# A nanobody against a Micrococcales acyltransferase

The target was an acyltransferase from Micrococcales, possibly a single domain: MEHRAPVFQNEGTIHFGDRAEFSGAEARSFIRAIGGAVIEVGNRSYMNSGVTLTAVERIVIGDDVKLGSFVAISDYGSHELFAGSGIVRAPVVIGNNVWIGRGSFVMPGVTIGDNSVIGAGSVVTKDIPANSVAFGSPARVTKTLPETSAPRR

The starting nanobody, numbered sequentially rather than by an antibody scheme: QVQLVESGGGSVQAGGSLRLSCAASGSSIRLFAMAWFRQAPGKGREGVAVIDDKTYYADAVKGRFTISQDNAKNTLYLQMNSLKPEDTAMYYCAADARTGLVSLLFPPETYKYWGQGTQVTVSS

All structures and effects described here were predicted by a model, and none was tested by experiment.

## CDR3 and the edge of CDR1

The first mutant combined Asp96Gly and Ala97Ile in the binder's CDR3. Asp96 had formed a salt bridge with target Arg89, while Ala97 hydrogen-bonded to that arginine through its backbone and rested on target Pro91. The pair was predicted to destabilize the complex greatly, leaving the starting design as the running best. No reliable arrangement emerged; lost charge pairing or crowding by the branched isoleucine could have been responsible.

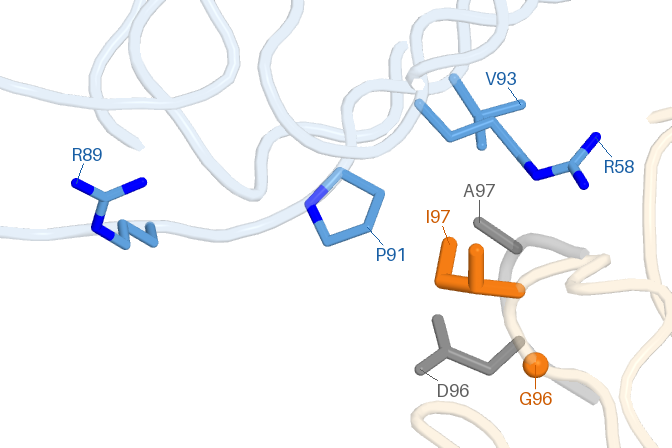
Asp96Gly and Ala97Ile near target Arg89 and Pro91, with old side chains gray, new ones orange and target residues blue. These views use one predicted model apiece and draw its polar contacts as dashes; the description keeps to bonds found in a majority of the models.

Ser27His and Gly100Ser altered a CDR1 residue that grazed target Thr111 through Asp114 and a CDR3 residue that grazed target Arg58. The modelled interaction got much stronger, and this mutant became the running best. His27 and Ser100 only brushed target Asp114 and Glu57, respectively. Elsewhere, however, binder Ser28 gained a hydrogen bond to target Asp114, and binder Phe32 and Lys112 engaged target Thr111, suggesting that the loops had settled more closely.

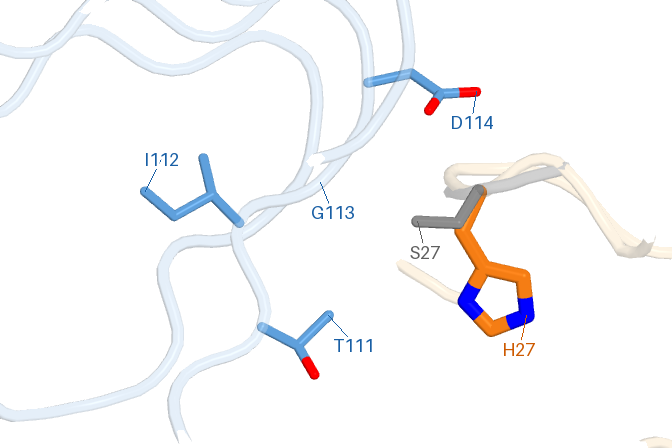
Ser27His beside target Thr111, Ile112, Gly113 and Asp114.

## The body of CDR1 and its CDR3 partners

Leu31Glu came with Thr99Glu. Leu31 had nestled against target Val60, Gly62 and Gly95, and Thr99 had hydrogen-bonded to target Glu57. By the model, this mutant was far less likely to bind, and it could not be placed with confidence. Plausibly, one carboxylate was ill-suited to a nonpolar patch and the other was repelled by Glu57.

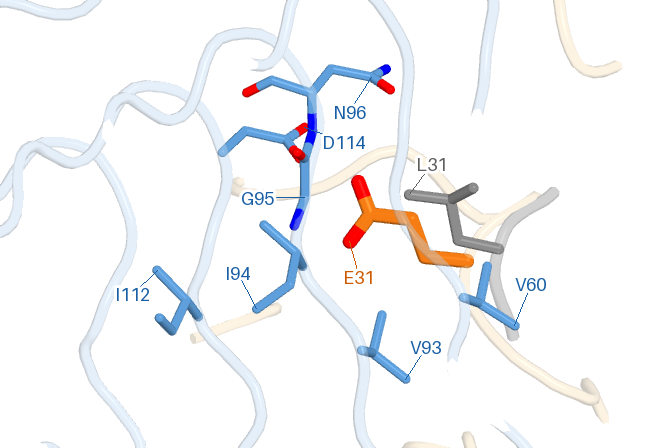
Leu31Glu, laid onto the earlier design's pose, near target Val60, Val93 and Gly95.

In the next mutant, Ser28Leu replaced a serine hydrogen-bonded to target Asn96 and Asp114, and Glu109Asp shortened a side chain lying against target Phe82. Together they were expected to hurt badly. The binding mode became uncertain, perhaps because leucine had no hydroxyl to offer that polar site.

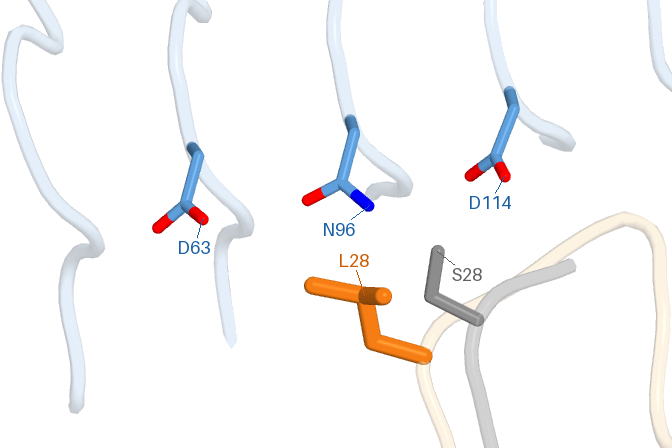
Ser28Leu among target Asp63, Asn96 and Asp114.

Gly26Thr and Glu109Leu addressed the backbone-to-backbone hydrogen bond between Gly26 and target Asp114, along with the same Phe82 contact. The modelled interaction got weaker. Leu109 still met Phe82 and binder His27 settled against target Gly113, but Thr26 merely skimmed target Asp114 and Ala130. The missing backbone bond was a possible cause.

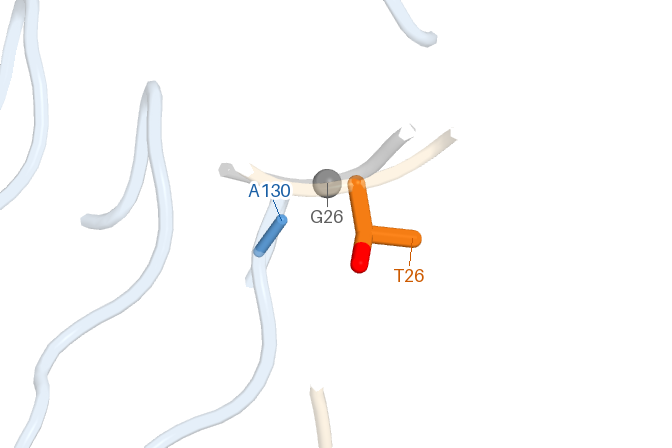
Gly26Thr beside target Ala130.

## CDR2 and the far end of CDR3

Asp53Ser, Leu104Phe and Tyr113Phe were tried together. Asp53, in CDR2, had paired with target Arg58 while lying near the like-charged target Glu40. Leu104 had touched target Leu81 and Ile87, and Tyr113 had hydrogen-bonded to target Asp127. Predicted stability was essentially unchanged, so the running best stayed. Ser53 had no lasting partner, Phe104 lay against target Ile87 and Arg89, and Phe113 against target Thr111. Relieved repulsion and new packing may have offset the lost polar bonds.

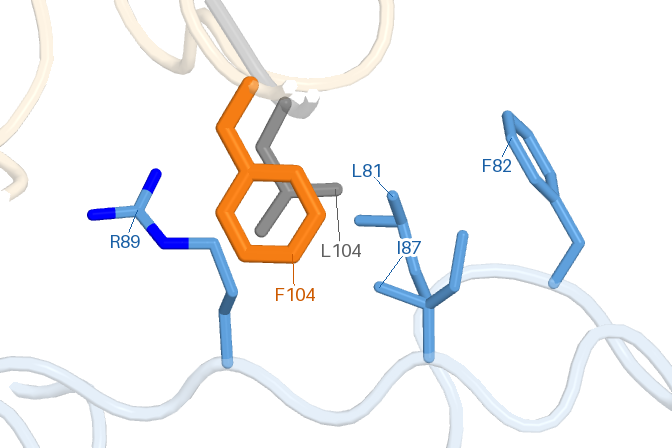
Leu104Phe near target Leu81, Phe82, Ile87 and Arg89.

Leu104Phe was then paired with Glu109Arg, changing the residues that touched target Leu81, Ile87 and Phe82. This combination was predicted to destabilize the complex. Phe104 met only target Arg89 and Arg109 found no steady partner, although binder Thr99 gained a hydrogen bond to Arg89. Giving up the hydrophobic patch probably cost more than that bond returned.

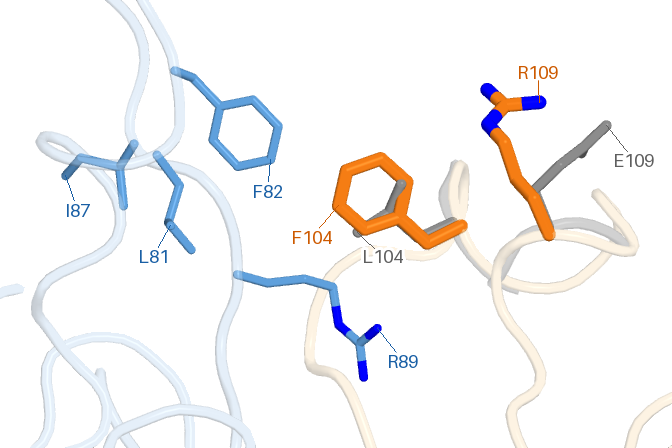
Leu104Phe and Glu109Arg with target Leu81, Phe82, Ile87 and Arg89.

## Contacts around target Thr111 and Asp114

Gly26His and Phe32Leu changed the glycine bonded to target Asp114 and the ring resting on target Val93 and Thr111. The model rated this mutant much less likely to bind and gave it no dependable placement. Leucine may have been too small to cover the ring's footprint, though histidine's effect could not be separated.

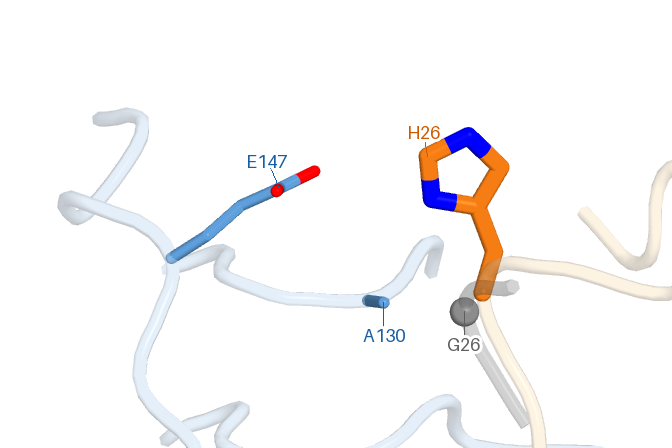
Gly26His near target Ala130 and Glu147.

Another mutant carried Ser28Arg, Pro107Ile and Lys112Tyr. Ser28 had bonded to target Asn96 and Asp114, and Pro107 had leaned on target Phe82. Lys112 had hydrogen-bonded to target Thr111 and the Gly109 backbone, and formed a salt bridge with target Asp127. A large destabilization was predicted, with no trustworthy structure. Tyrosine could not supply lysine's charge, but either accompanying mutation might also have contributed.

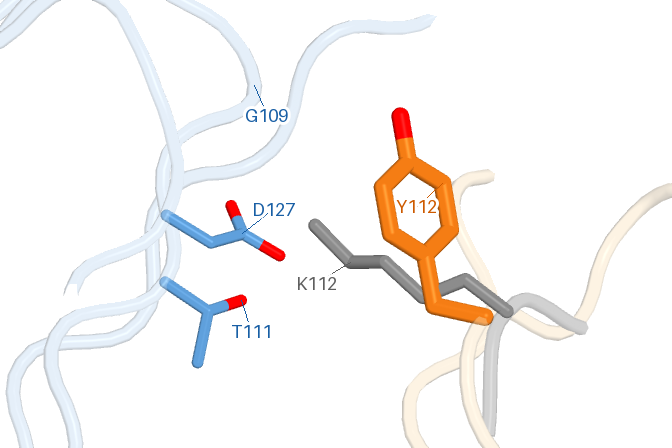
Lys112Tyr, laid onto the earlier design's pose, beside target Gly109, Thr111 and Asp127.

His27Leu, Thr99Ser and Tyr113Phe altered a glancing contact with target Asp114 and hydrogen bonds to target Glu57 and Asp127, respectively. These mutations were expected to help, and all passed into the new running best. Leu27 and Ser99 only grazed Asp114 and Glu57, while Phe113 lay against target Thr111. Those hydrogen bonds thus seemed dispensable, but the contacts did not clearly explain the gain.

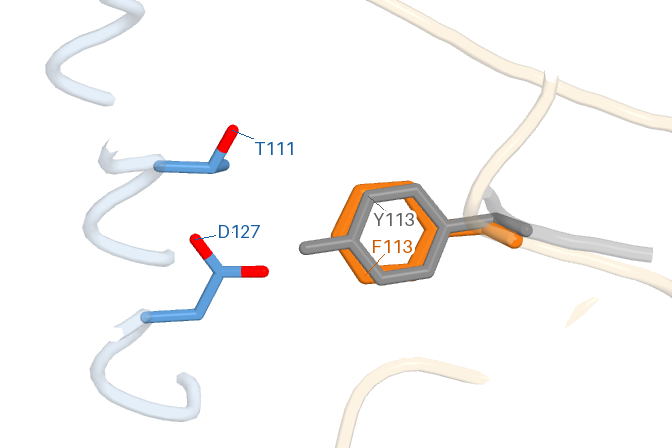
Tyr113Phe beside target Thr111 and Asp127.

Leu27Phe enlarged the residue skimming target Asp114, while Arg30Ile replaced the salt-bridge partner of target Asp63. The modelled interaction got far weaker, and the binder's position was unresolved. Losing the positive charge beside an acidic loop was a reasonable explanation, although the added ring might also have interfered.

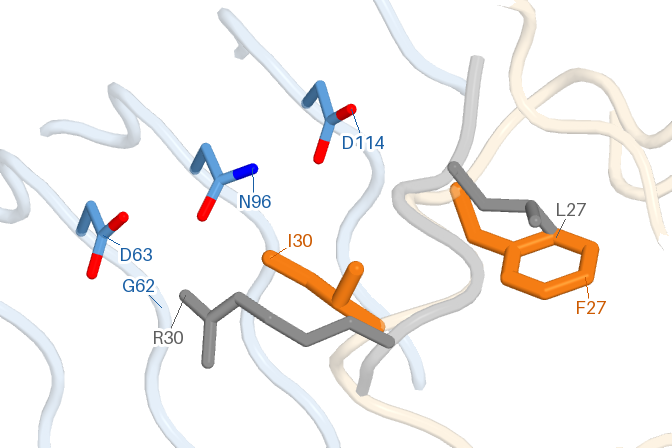
Leu27Phe and Arg30Ile near target Asp63, Asn96 and Asp114.

## The surroundings of binder Arg98

Asp52Ser in CDR2 and Leu101Asp in CDR3 changed residues with no persistent target contact. The pair was predicted to stabilize the complex and was carried forward into the running best. Neither new residue engaged the target, but binder Arg98 regained a backbone hydrogen bond to target Arg58, hinting at an indirect effect on loop shape.

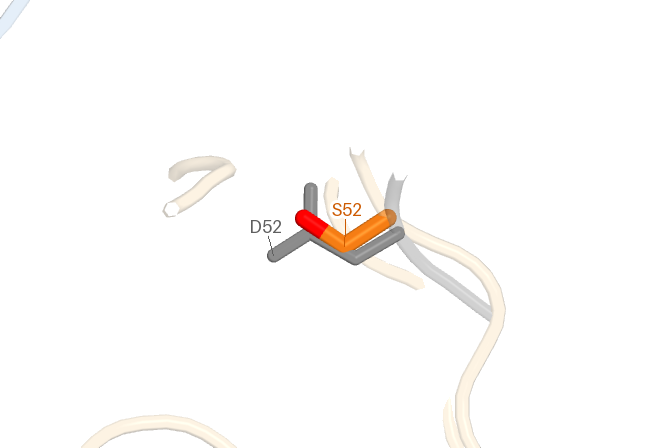
Asp52Ser, with no target residue close enough to be drawn.

Gly26Tyr was combined with Arg98Trp. Gly26 had held its backbone bond to target Asp114; Arg98 had formed a salt bridge with target Glu40 and, despite their like charges, lain along target Arg58 and bonded to it through the backbone. Binding became far less likely, by the model. Tyr26 reached target Ala130 and Glu147, and Trp98 still lay on Arg58. However, the original polar bonds disappeared, as did binder Asp53's salt bridge with Arg58, and new contacts elsewhere apparently could not compensate.

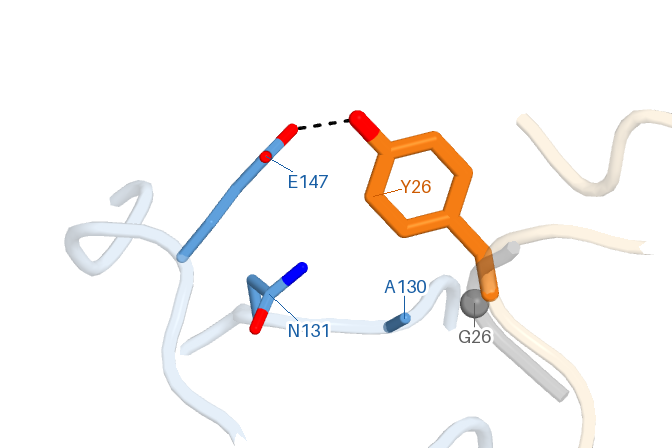
Gly26Tyr near target Ala130, Asn131 and Glu147.

Leu27Gln and Arg98Ser changed the light contact with target Asp114 and the arginine engaging target Glu40 and Arg58. They were expected to hurt severely, and no credible docking geometry was found. Serine, like tryptophan, lacked the charge to pair with Glu40, which may have mattered in both mutants.

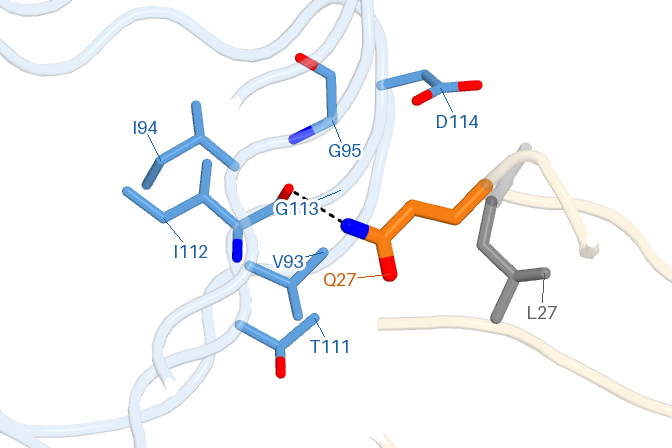
Leu27Gln near target Val93, Thr111 and Asp114.

## CDR1 and the target's acidic loops

Gly26Glu, Arg30Phe and Phe32Leu replaced the residues that met target Asp114, Asp63 and the Val93–Thr111 surface, respectively. The complex was predicted to be greatly destabilized. Glu26 kept the backbone bond and added contacts with target Pro129 and Ala130, so that bond did not strictly require glycine. Phe30 and Leu32, however, lost hold of the target, and binder Asp53 and Arg98 gave up contacts with target Arg58. These losses probably outweighed the gains.

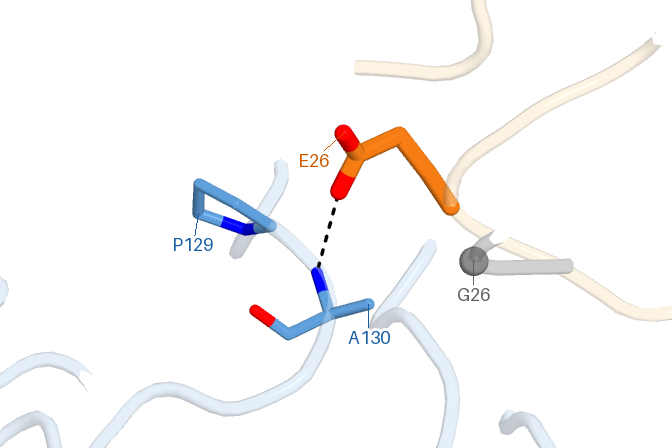
Gly26Glu beside target Pro129 and Ala130.

Ser28Arg and Ala97Arg put long, charged side chains where serine had bonded to target Asn96 and Asp114 and alanine had rested on target Pro91. The modelled interaction got much weaker, with no well-defined pose. Both sites may have lacked room, since every mutant enlarging either residue fared poorly, though always alongside other mutations.

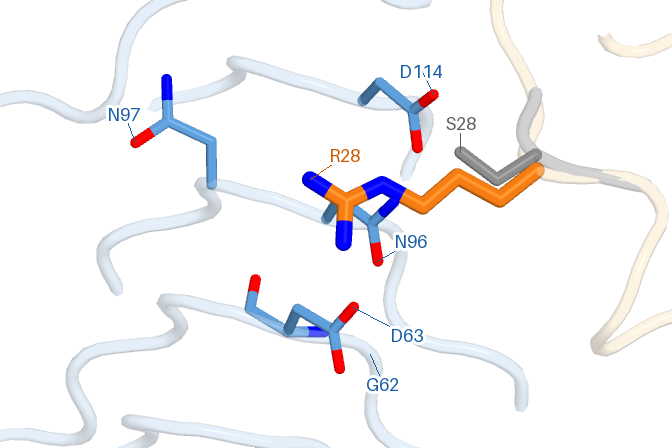
Ser28Arg, laid onto the earlier design's pose, near target Asp63, Asn96 and Asp114.

## The assembled interface

The best design overall was the one completed by Asp52Ser and Leu101Asp, which also carried Ser27Leu, Thr99Ser, Gly100Ser and Tyr113Phe. Its interface was confidently modelled, and it was predicted to be far more likely to bind than the start.

Its sequence was: QVQLVESGGGSVQAGGSLRLSCAASGLSIRLFAMAWFRQAPGKGREGVAVISDKTYYADAVKGRFTISQDNAKNTLYLQMNSLKPEDTAMYYCAADARSSDVSLLFPPETYKFWGQGTQVTVSS

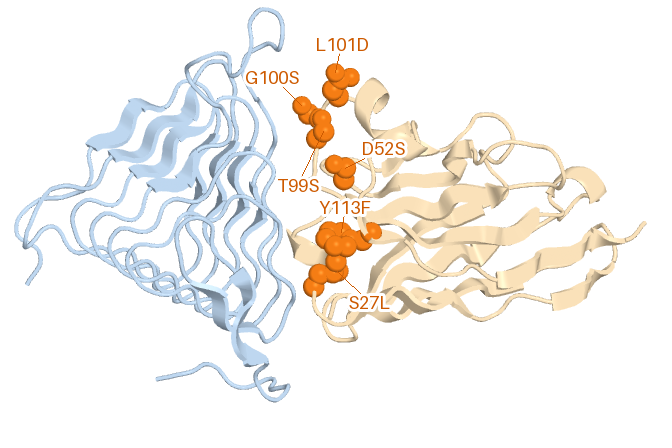
The final complex, with the target pale blue, the binder pale orange and side chains that differ from the start as orange spheres.

Since mutations always came in groups, individual preferences remained inferences. In CDR1, the predictions favored Gly26 and a small hydroxyl-bearing Ser28 against the target's Asp114 and Asn96 loops, with nonpolar Leu31 and aromatic Phe32 covering target Val60, Val93 and Thr111. In CDR3, they favored a compact Ala97 on target Pro91 and accepted Phe113 on target Thr111. Positive side chains at binder positions 30, 98 and 112 matched target Asp63, Glu40 and Asp127, while binder Asp53 complemented target Arg58.

The predictions argued against enlarging binder positions 26, 28 or 97, shrinking Phe32, removing those positive charges, or placing acids at positions 31 and 99. They favored keeping this core intact and varying the residues around it, such as 27, 52, 100 and 101.